The target is a bacterial VOC domain-containing protein: MREDGKIDYIEWPGGDLPATKAFYSAAFGWTFADYGPDYVAFEGQGTDGGFAKPQEGSSDRPLVILYAHDLEAMLDKVTAAGGVITAPIFSFPGGRRFHFTDPSGNELGVWSATGVE

The starting antibody Fv, numbered sequentially along each chain, is: VH: EVQLVESGGGVVQPGRSLRLSCAASGFISRFDLSHWVRQAPGKGLEWVAVISREGDNKYYADSVKGRFTISRDNSKSTLYLQMNNLRAEDTAVYYCARSNFLLGMRSKRGHLYIPYWGQGTLVTVSS VL: QSVLTQPPSVSAAPGQKVTISCSGSSSNIGGNYVSWYQQLPGTAPKLLIYDNSKRPSGIPDRFSGSKSGTSATLGITGLQTGDEADYYCGTWDNSRFQFVFGGGTKLTVL

Modelled complex:
């Protein structure tokens, strides 16, 4: 559900995607959609998310993505609260996103399905 | 593994309509982007249209705007292309294809590539 | 006309190296990651390179990709007769809100 300021997606680092899929399927009954050999997606496990094979410069932490209807307004709120913008708003098919660092040094993203048209 | 199977191709006269279908296996990610890409005989690839899983984002190539409509039925895992007012230049093999618009969320730039393709279905528009 | 420009053909002998160029603009290659697709005769396209330079699992390391400014390059070393195919670059275009392909390059292995 797309609600302002709530967690909407989590991307985990995944080293061996066939083994990762097998583990979560066997242990927890998860199912996956493949998006190429280097990404698998899951949904409905308390949140939606994906596992991405490590890439150059990838963090070894999960990446949490929040949602906002008004991405510009949310960027202003994040900045005013002391967040540091690490990627200004950029477009991609189906949405827009920015990234920021919280005061603890965690990197997060905020995305919106609006403002693309 | 994702498998994509197109159907509905055939021979039609100019000005007529045709509807293509694409059946997909497995569940569809919340951030799925489903595409139609076509290839006229002896020519290159031409991207045609894309739709998000919820259908709230649809984009079309200029050559088909106003004539083609992309849609999907998620309960049947099926993608559609409604092609109206067909022209000779619409003759092509039509591929369905699949991507996810949040692939590589750690990327700070636009990130789209198309890892899965169907086998294609031929549409011939001739008198 | 393709939004992205590729040479219509290239050729080389088995064992040799070729490069295939792909030229675009700031709204496509300059602002977005580039992918490459191989299309063997009579088959559907297959993802060959993504994110400018990454190979999906199963693609040999003799295939490589790079990007500089508004141009991208596919490199193929150790050419084999089985590499004879059409090759396409592709990327998202921020100003058109469309995915765009190059016109394709036919590789002939002589």
């Amino acid at each position: 559900m797309r609600e302002d300021g709530k967690i909407d997606y989590i991307e985990w680092p995944g080293g061996d995607l066939p083994a990762t899929k097998a583990f979560y399927s066997a242990a927890f009954g998860w199912t996956f959609a493949d998006y190429g050999p280097d990404y698998v997606a899951f949904e409905g496990q308390g949140t939606d998310g994906g596992f991405a094979k490590p890439q150059e410069g990838s963090s070894d932490r999960p990446l949490v993505i929040l949602y906002a209807h008004d991405l510009e307004a949310m960027l202003d709120k994040v900045t005013a609260a002391g967040g540091v913008i690490t990627a200004p708003i950029f477009s991609f098919p189906g949405g827009r996103r920015f990234h920021f660092t919280d005061p603890s040094g965690n990197e997060l993203g905020v995305w919106s399905a609006t403002g693309v048209e | 593994e994702v498998q994509l199977v197109e159907s509905g191709g055939g021979v039609v006269q100019p000005g007529r309509s045709l509807r293509l279908s694409c059946a997909a296996s497995g569940f569809i990610s919340r951030f799925d982007l489903s595409h139609w890409v076509r290839q006229a005989p002896g020519k290159g690839l031409e991207w045609v249209a894309v739709i998000s899983r919820e259908g709230d984002n649809k984009y079309y190539a200029d050559s088909v705007k106003g004539r083609f409509t992309i849609s999907r039925d998620n309960s049947k895992s099926t993608l559609y292309l409604q092609m109206n007012n067909l022209r000779a230049e619409d003759t092509a093999v039509y591929y369905c294809a699949r991507s996810n618009f949040l692939l590589g969320m750690r990327s700070k730039r636009g990130h789209l590539y198309i890892p899965y393709w169907g086998q294609g279905t031929l549409v011939t528009v001739s008198s | 006309q393709s939004v992205l420009t590729q040479p219509p053909s290239v050729s080389a002998a088995p064992g040799q190296k070729v490069t295939i160029s792909c030229s675009g603009s700031s709204s496509n290659i300059g602002g977005n990651y580039v992918s490459w697709y191989q299309q063997l005769p009579g088959t559907a396209p297959k993802l060959l390179i993504y994110d400018n330079s990454k190979r999906p699992s199963g693609i040999p390391d003799r295939f490589s990709g790079s990007k500089s400014g508004t141009s991208a390059t596919l490199g193929i070393t150790g050419l084999q007769t089985g590499d004879e195919a059409d090759y396409y670059c592709g990327t998202w275009d921020n100003s058109r809100f469309q995915f765009v392909f190059g016109g394709g390059t036919k590789l002939t292995v002589l």

All structures and binding effects described here are computed predictions, not measurements.

The first trial, heavy Y116F in CDR-H3, is predicted to leave binding about the same. Losing the hydroxyl removes a hydrogen bond to the backbone of target Gly36, but the ring still rests against target Asp34, Tyr35 and Gly36. That bond appears to contribute little. The starting design remains the parent, the design on which each new mutation is made.

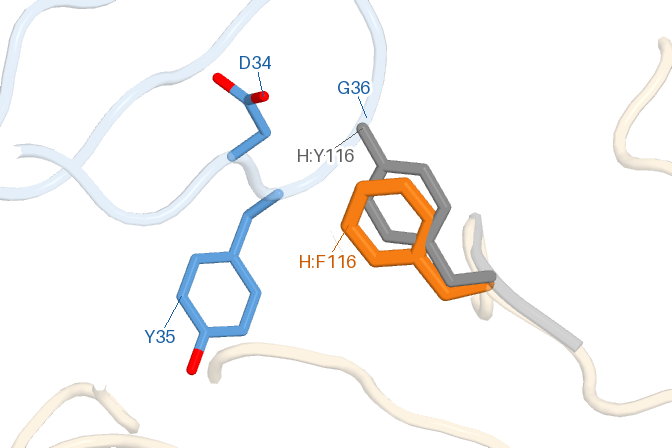
Heavy Y116F, with the old side chain in gray, the new one in orange, and target Asp34, Tyr35 and Gly36 in blue. Dashes in these pictures mark polar contacts in a single prediction; the description keeps to bonds found in a majority of the models.

Heavy R106L, also in CDR-H3, is predicted to be harmless but no improvement. The arginine hydrogen-bonds to the backbone of target Arg61 and lies against Leu63, whereas leucine meets target Gln55 in a shifted pose. Heavy Leu102 gains packing with target Tyr35 and Tyr39 as heavy Phe27 leaves target Phe32 and Phe42, so gains and losses may cancel. The parent is retained.

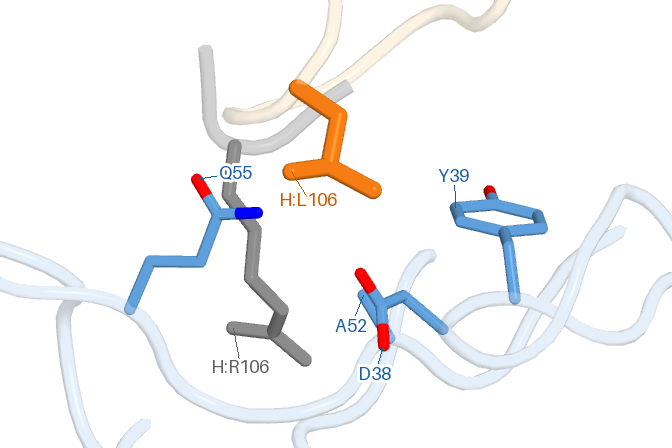
Heavy R106L near target Asp38, Tyr39 and Gln55, with the old binder overlaid on the new pose.

No real change in binding is predicted for heavy G110D in the same loop. Glycine only grazes target Phe90 and Ser91, while aspartate reaches target Phe92. A carboxylate is a poor partner for an aromatic face, which may be why the added contact earns nothing. The mutation is dropped.

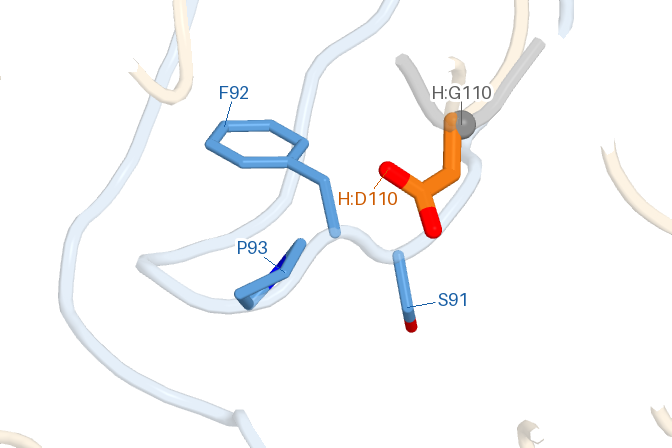
Heavy G110D beside target Ser91, Phe92 and Pro93.

Heavy S99G, near the base of CDR-H3, is predicted to be neutral. Either residue makes only glancing contact with target Tyr35, and a new hydrogen bond from heavy Tyr59 to the backbone of target Pro93 brings no evident benefit. Serine stays.

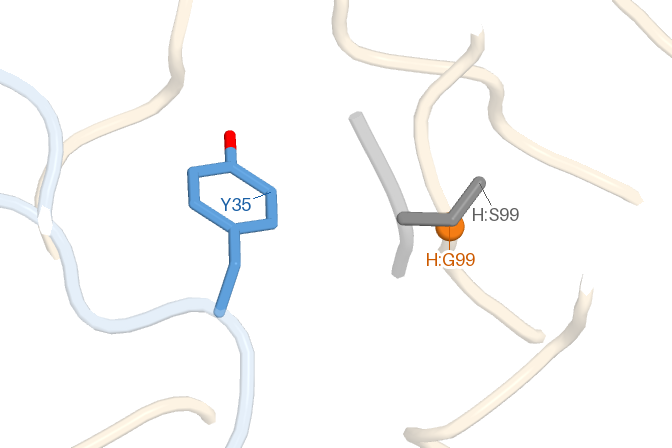
Heavy S99G with target Tyr35.

In CDR-H2, heavy N57L is predicted to strengthen binding. Both side chains lie against target Gly94, but leucine can cover that surface without burying a polar amide. The pose also shifts: heavy Ser29 gains a hydrogen bond to target Tyr35, heavy Leu102 settles against target Tyr35 and Tyr39, and heavy Phe27 leaves target Phe32 and Phe42. The same changes accompany the neutral heavy R106L, so the leucine itself may supply the advantage. This design becomes the parent.

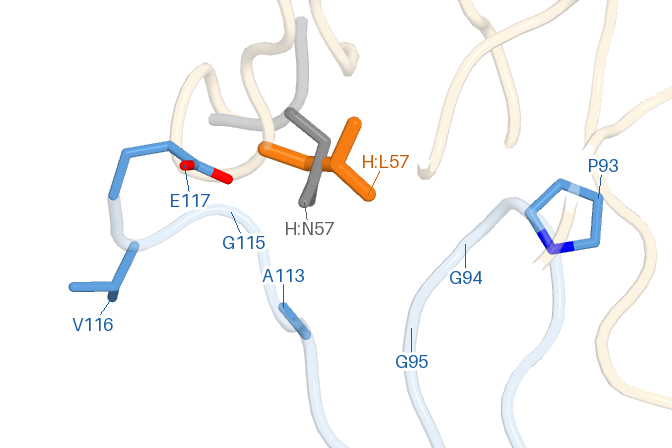
Heavy N57L among target Pro93, Gly94, Gly95 and Val116.

Light K54N in CDR-L2 is predicted to be helpful. It trades a salt bridge with target Asp38 for packing against target Pro37, and heavy Phe31 gains contact with target Glu43 and Asp48. Exposed salt bridges are often worth little, so the new packing may outweigh the loss. Heavy Arg106 also loses a salt bridge with target Glu11, however, and the contacts do not fully explain the gain. The mutation is carried forward.

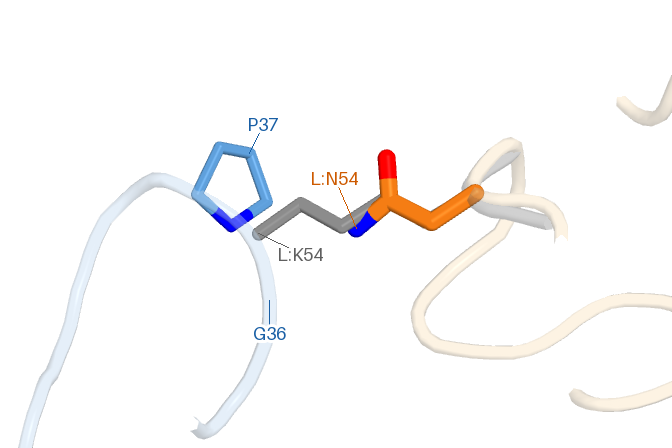
Light K54N beside target Gly36 and Pro37, with the old binder overlaid on the new pose.

With heavy R106H in CDR-H3, the antibody is predicted to bind much more weakly. In this parent the arginine forms a salt bridge with target Glu107, lies along Leu63 and hydrogen-bonds to the backbones of Arg61 and Pro62. Histidine, shorter and mostly uncharged, replaces all this with a contact to target Ser58. Leucine may have been tolerated earlier because that parent had no such salt bridge to lose and the shifted pose offered compensation. Arginine is kept.

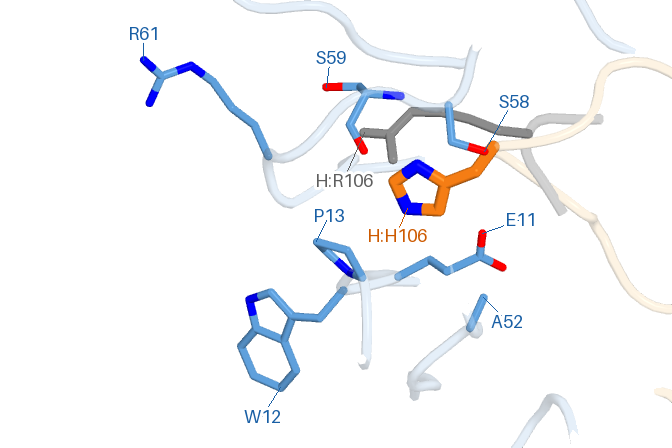
Heavy R106H with target Glu11, Ser58, Ser59 and Arg61.

Light N94R in CDR-L3 gives a design predicted to bind more tightly. Asparagine scarcely reaches target Ser91, whereas arginine hydrogen-bonds to it through its own backbone and also bonds to the serine's backbone. Nearby, light Trp92 gains packing on the same serine, and farther off heavy Glu54 forms a salt bridge with target Arg2. A firmer hold on the target's Ser91 loop is a likely reason for the gain. This design is the new parent.

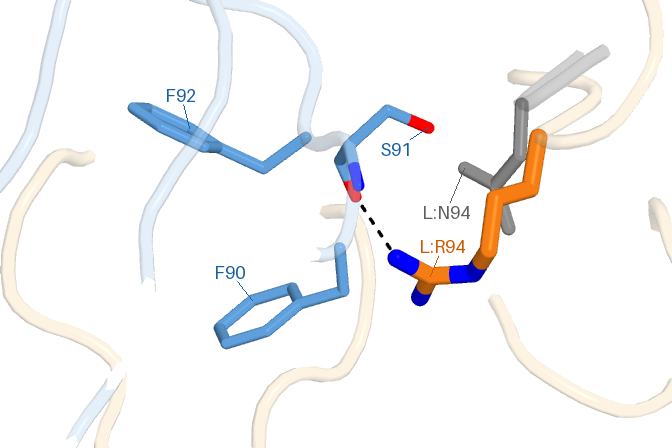
Light N94R beside target Phe90, Ser91 and Phe92.

Heavy S29G in CDR-H1 is predicted to weaken binding sharply. The serine's hydrogen bond to target Glu43 disappears, and the glycine backbone bonds to target Tyr35 instead. Heavy Phe31 also loses target Glu43 and Asp48, suggesting that the more flexible loop slips out of position. A new salt bridge from heavy Arg53 to target Glu43 apparently cannot compensate, and the parent stands.

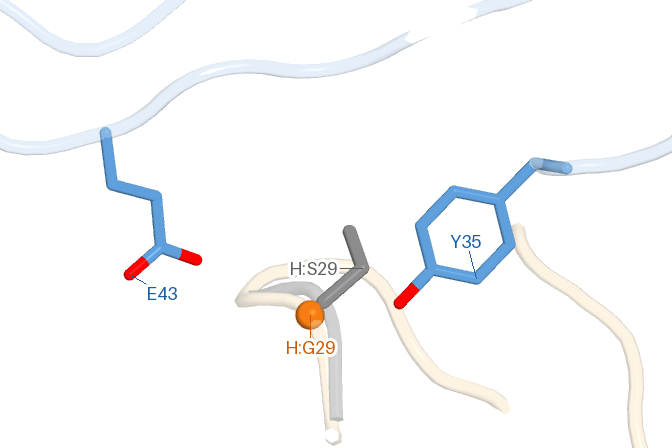
Heavy S29G with target Tyr35 and Glu43, the old binder overlaid on the new pose.

Heavy L102I in CDR-H3 is predicted to make little difference. Both isomers sit against target Tyr35 and Tyr39, so this aromatic patch seems to accept either branching pattern. Leucine remains.

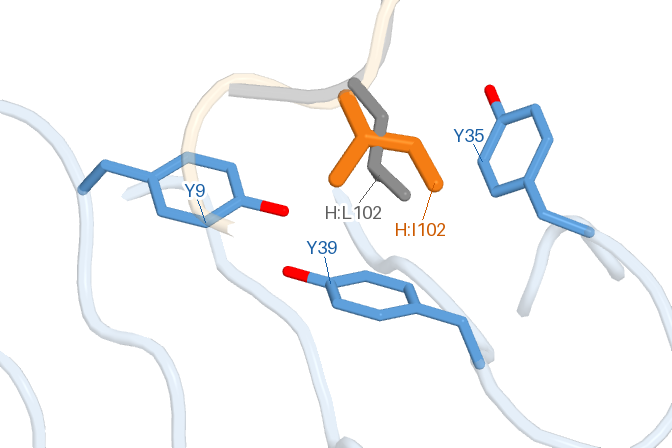
Heavy L102I near target Tyr9, Tyr35 and Tyr39.

At the next position, heavy L103M is predicted to be harmless, without improving on the parent. Methionine preserves the packing against target Tyr9, Phe92 and Trp111, along with the backbone hydrogen bond to target Arg97. A flexible hydrophobic side chain of similar size apparently serves as well as leucine. The mutation is not adopted.

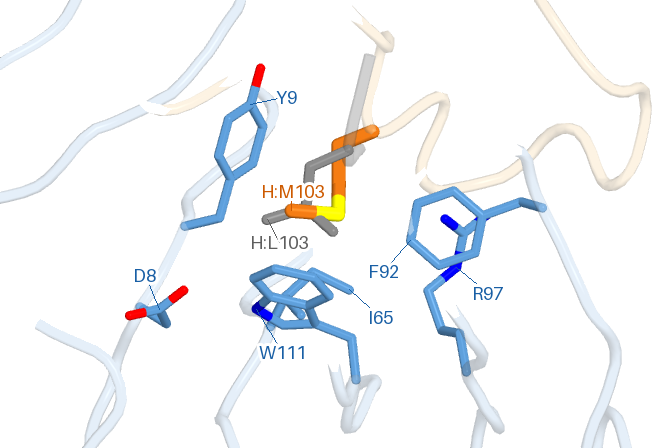
Heavy L103M among target Tyr9, Phe92, Arg97 and Trp111.

One residue further along, heavy G104I is predicted to be very harmful. Glycine sits near target Tyr9, Glu11, Tyr39, Ile65 and Arg97, touching each only lightly. Isoleucine gains packing on target Tyr39, but heavy Phe31 loses target Glu43 and Asp48, and the salt bridge from heavy Glu54 to target Arg2 breaks. These distant losses suggest that a bulky, branched residue fits only by reshaping the loop or moving the antibody. Glycine is retained.

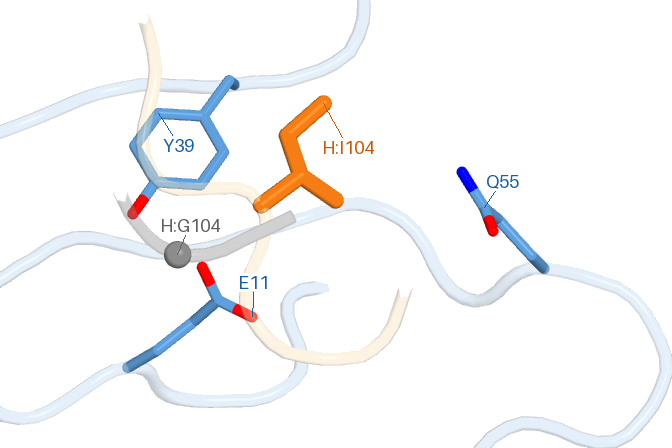
Heavy G104I near target Glu11, Tyr39 and Gln55, with the old binder overlaid on the new pose.

In CDR-H1, heavy F31L is predicted to weaken binding. The phenyl ring spans target Tyr9, Glu43 and Asp48, while leucine only brushes Tyr9 and Glu43. The site probably needs the reach and flat face of a ring as well as its hydrophobicity. The parent is unchanged.

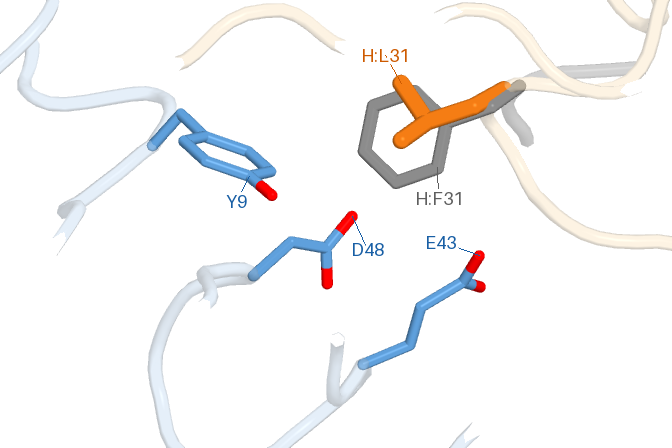
Heavy F31L with target Tyr9, Glu43 and Asp48.

The design with light R94I in CDR-L3 is predicted to bind more weakly. Isoleucine loses the hydrogen bonding to target Ser91 and, like the original asparagine, hardly touches it. The salt bridge from heavy Glu54 to target Arg2 also goes, as does the backbone bond from heavy Leu103 to target Arg97. This position seems to need both length and hydrogen-bond donors, and arginine stays.

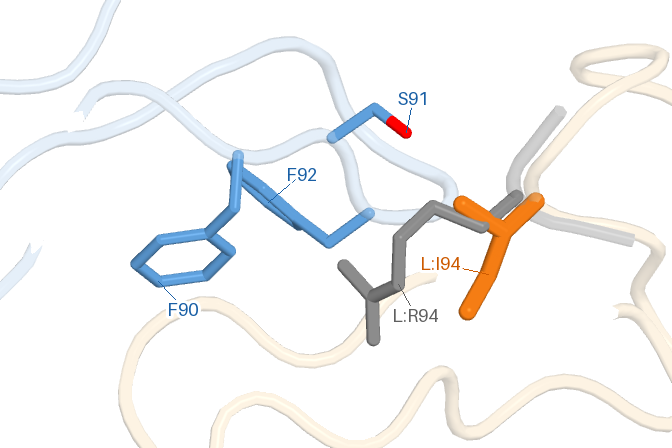
Light R94I beside target Phe90, Ser91 and Phe92.

The best design combines heavy N57L with light K54N/N94R and is predicted to bind much more tightly than the start: VH: EVQLVESGGGVVQPGRSLRLSCAASGFISRFDLSHWVRQAPGKGLEWVAVISREGDLKYYADSVKGRFTISRDNSKSTLYLQMNNLRAEDTAVYYCARSNFLLGMRSKRGHLYIPYWGQGTLVTVSS VL: QSVLTQPPSVSAAPGQKVTISCSGSSSNIGGNYVSWYQQLPGTAPKLLIYDNSNRPSGIPDRFSGSKSGTSATLGITGLQTGDEADYYCGTWDRSRFQFVFGGGTKLTVL

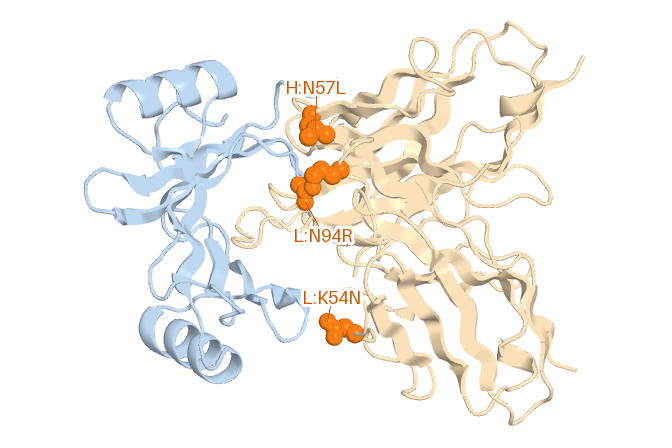
The final complex, with the target in pale blue, the antibody in pale orange, and the side chains of heavy N57L and light K54N/N94R as orange spheres.

The predictions favor a binder that sets hydrophobic CDR-H3 side chains against the target's aromatic residues. In the confidently modelled final interface, heavy Phe101 and Leu103 share target Phe92 and Trp111, while heavy Leu102 covers target Tyr35 and Tyr39. Isoleucine at heavy 102 or methionine at heavy 103 does about as well. On the target loop from Phe90 to Gly95, the favored partners are a nonpolar leucine at heavy 57 against target Gly94 and a long hydrogen-bond donor, arginine, at light 94 against target Ser91. At light 54, beside target Pro37, asparagine is preferred to lysine.

Around this core, the predictions favor an aromatic ring at heavy 31, a serine at heavy 29 for target Glu43, and an arginine at heavy 106 for target Glu107. Heavy Arg30 pairs with target Asp8 and Asp48, and heavy Glu54 and Asp56 with target Arg2, though no trial mutates them. The changes to avoid are branched bulk at heavy 104, glycine at heavy 29, histidine at heavy 106, and shorter aliphatic replacements at heavy 31 or light 94.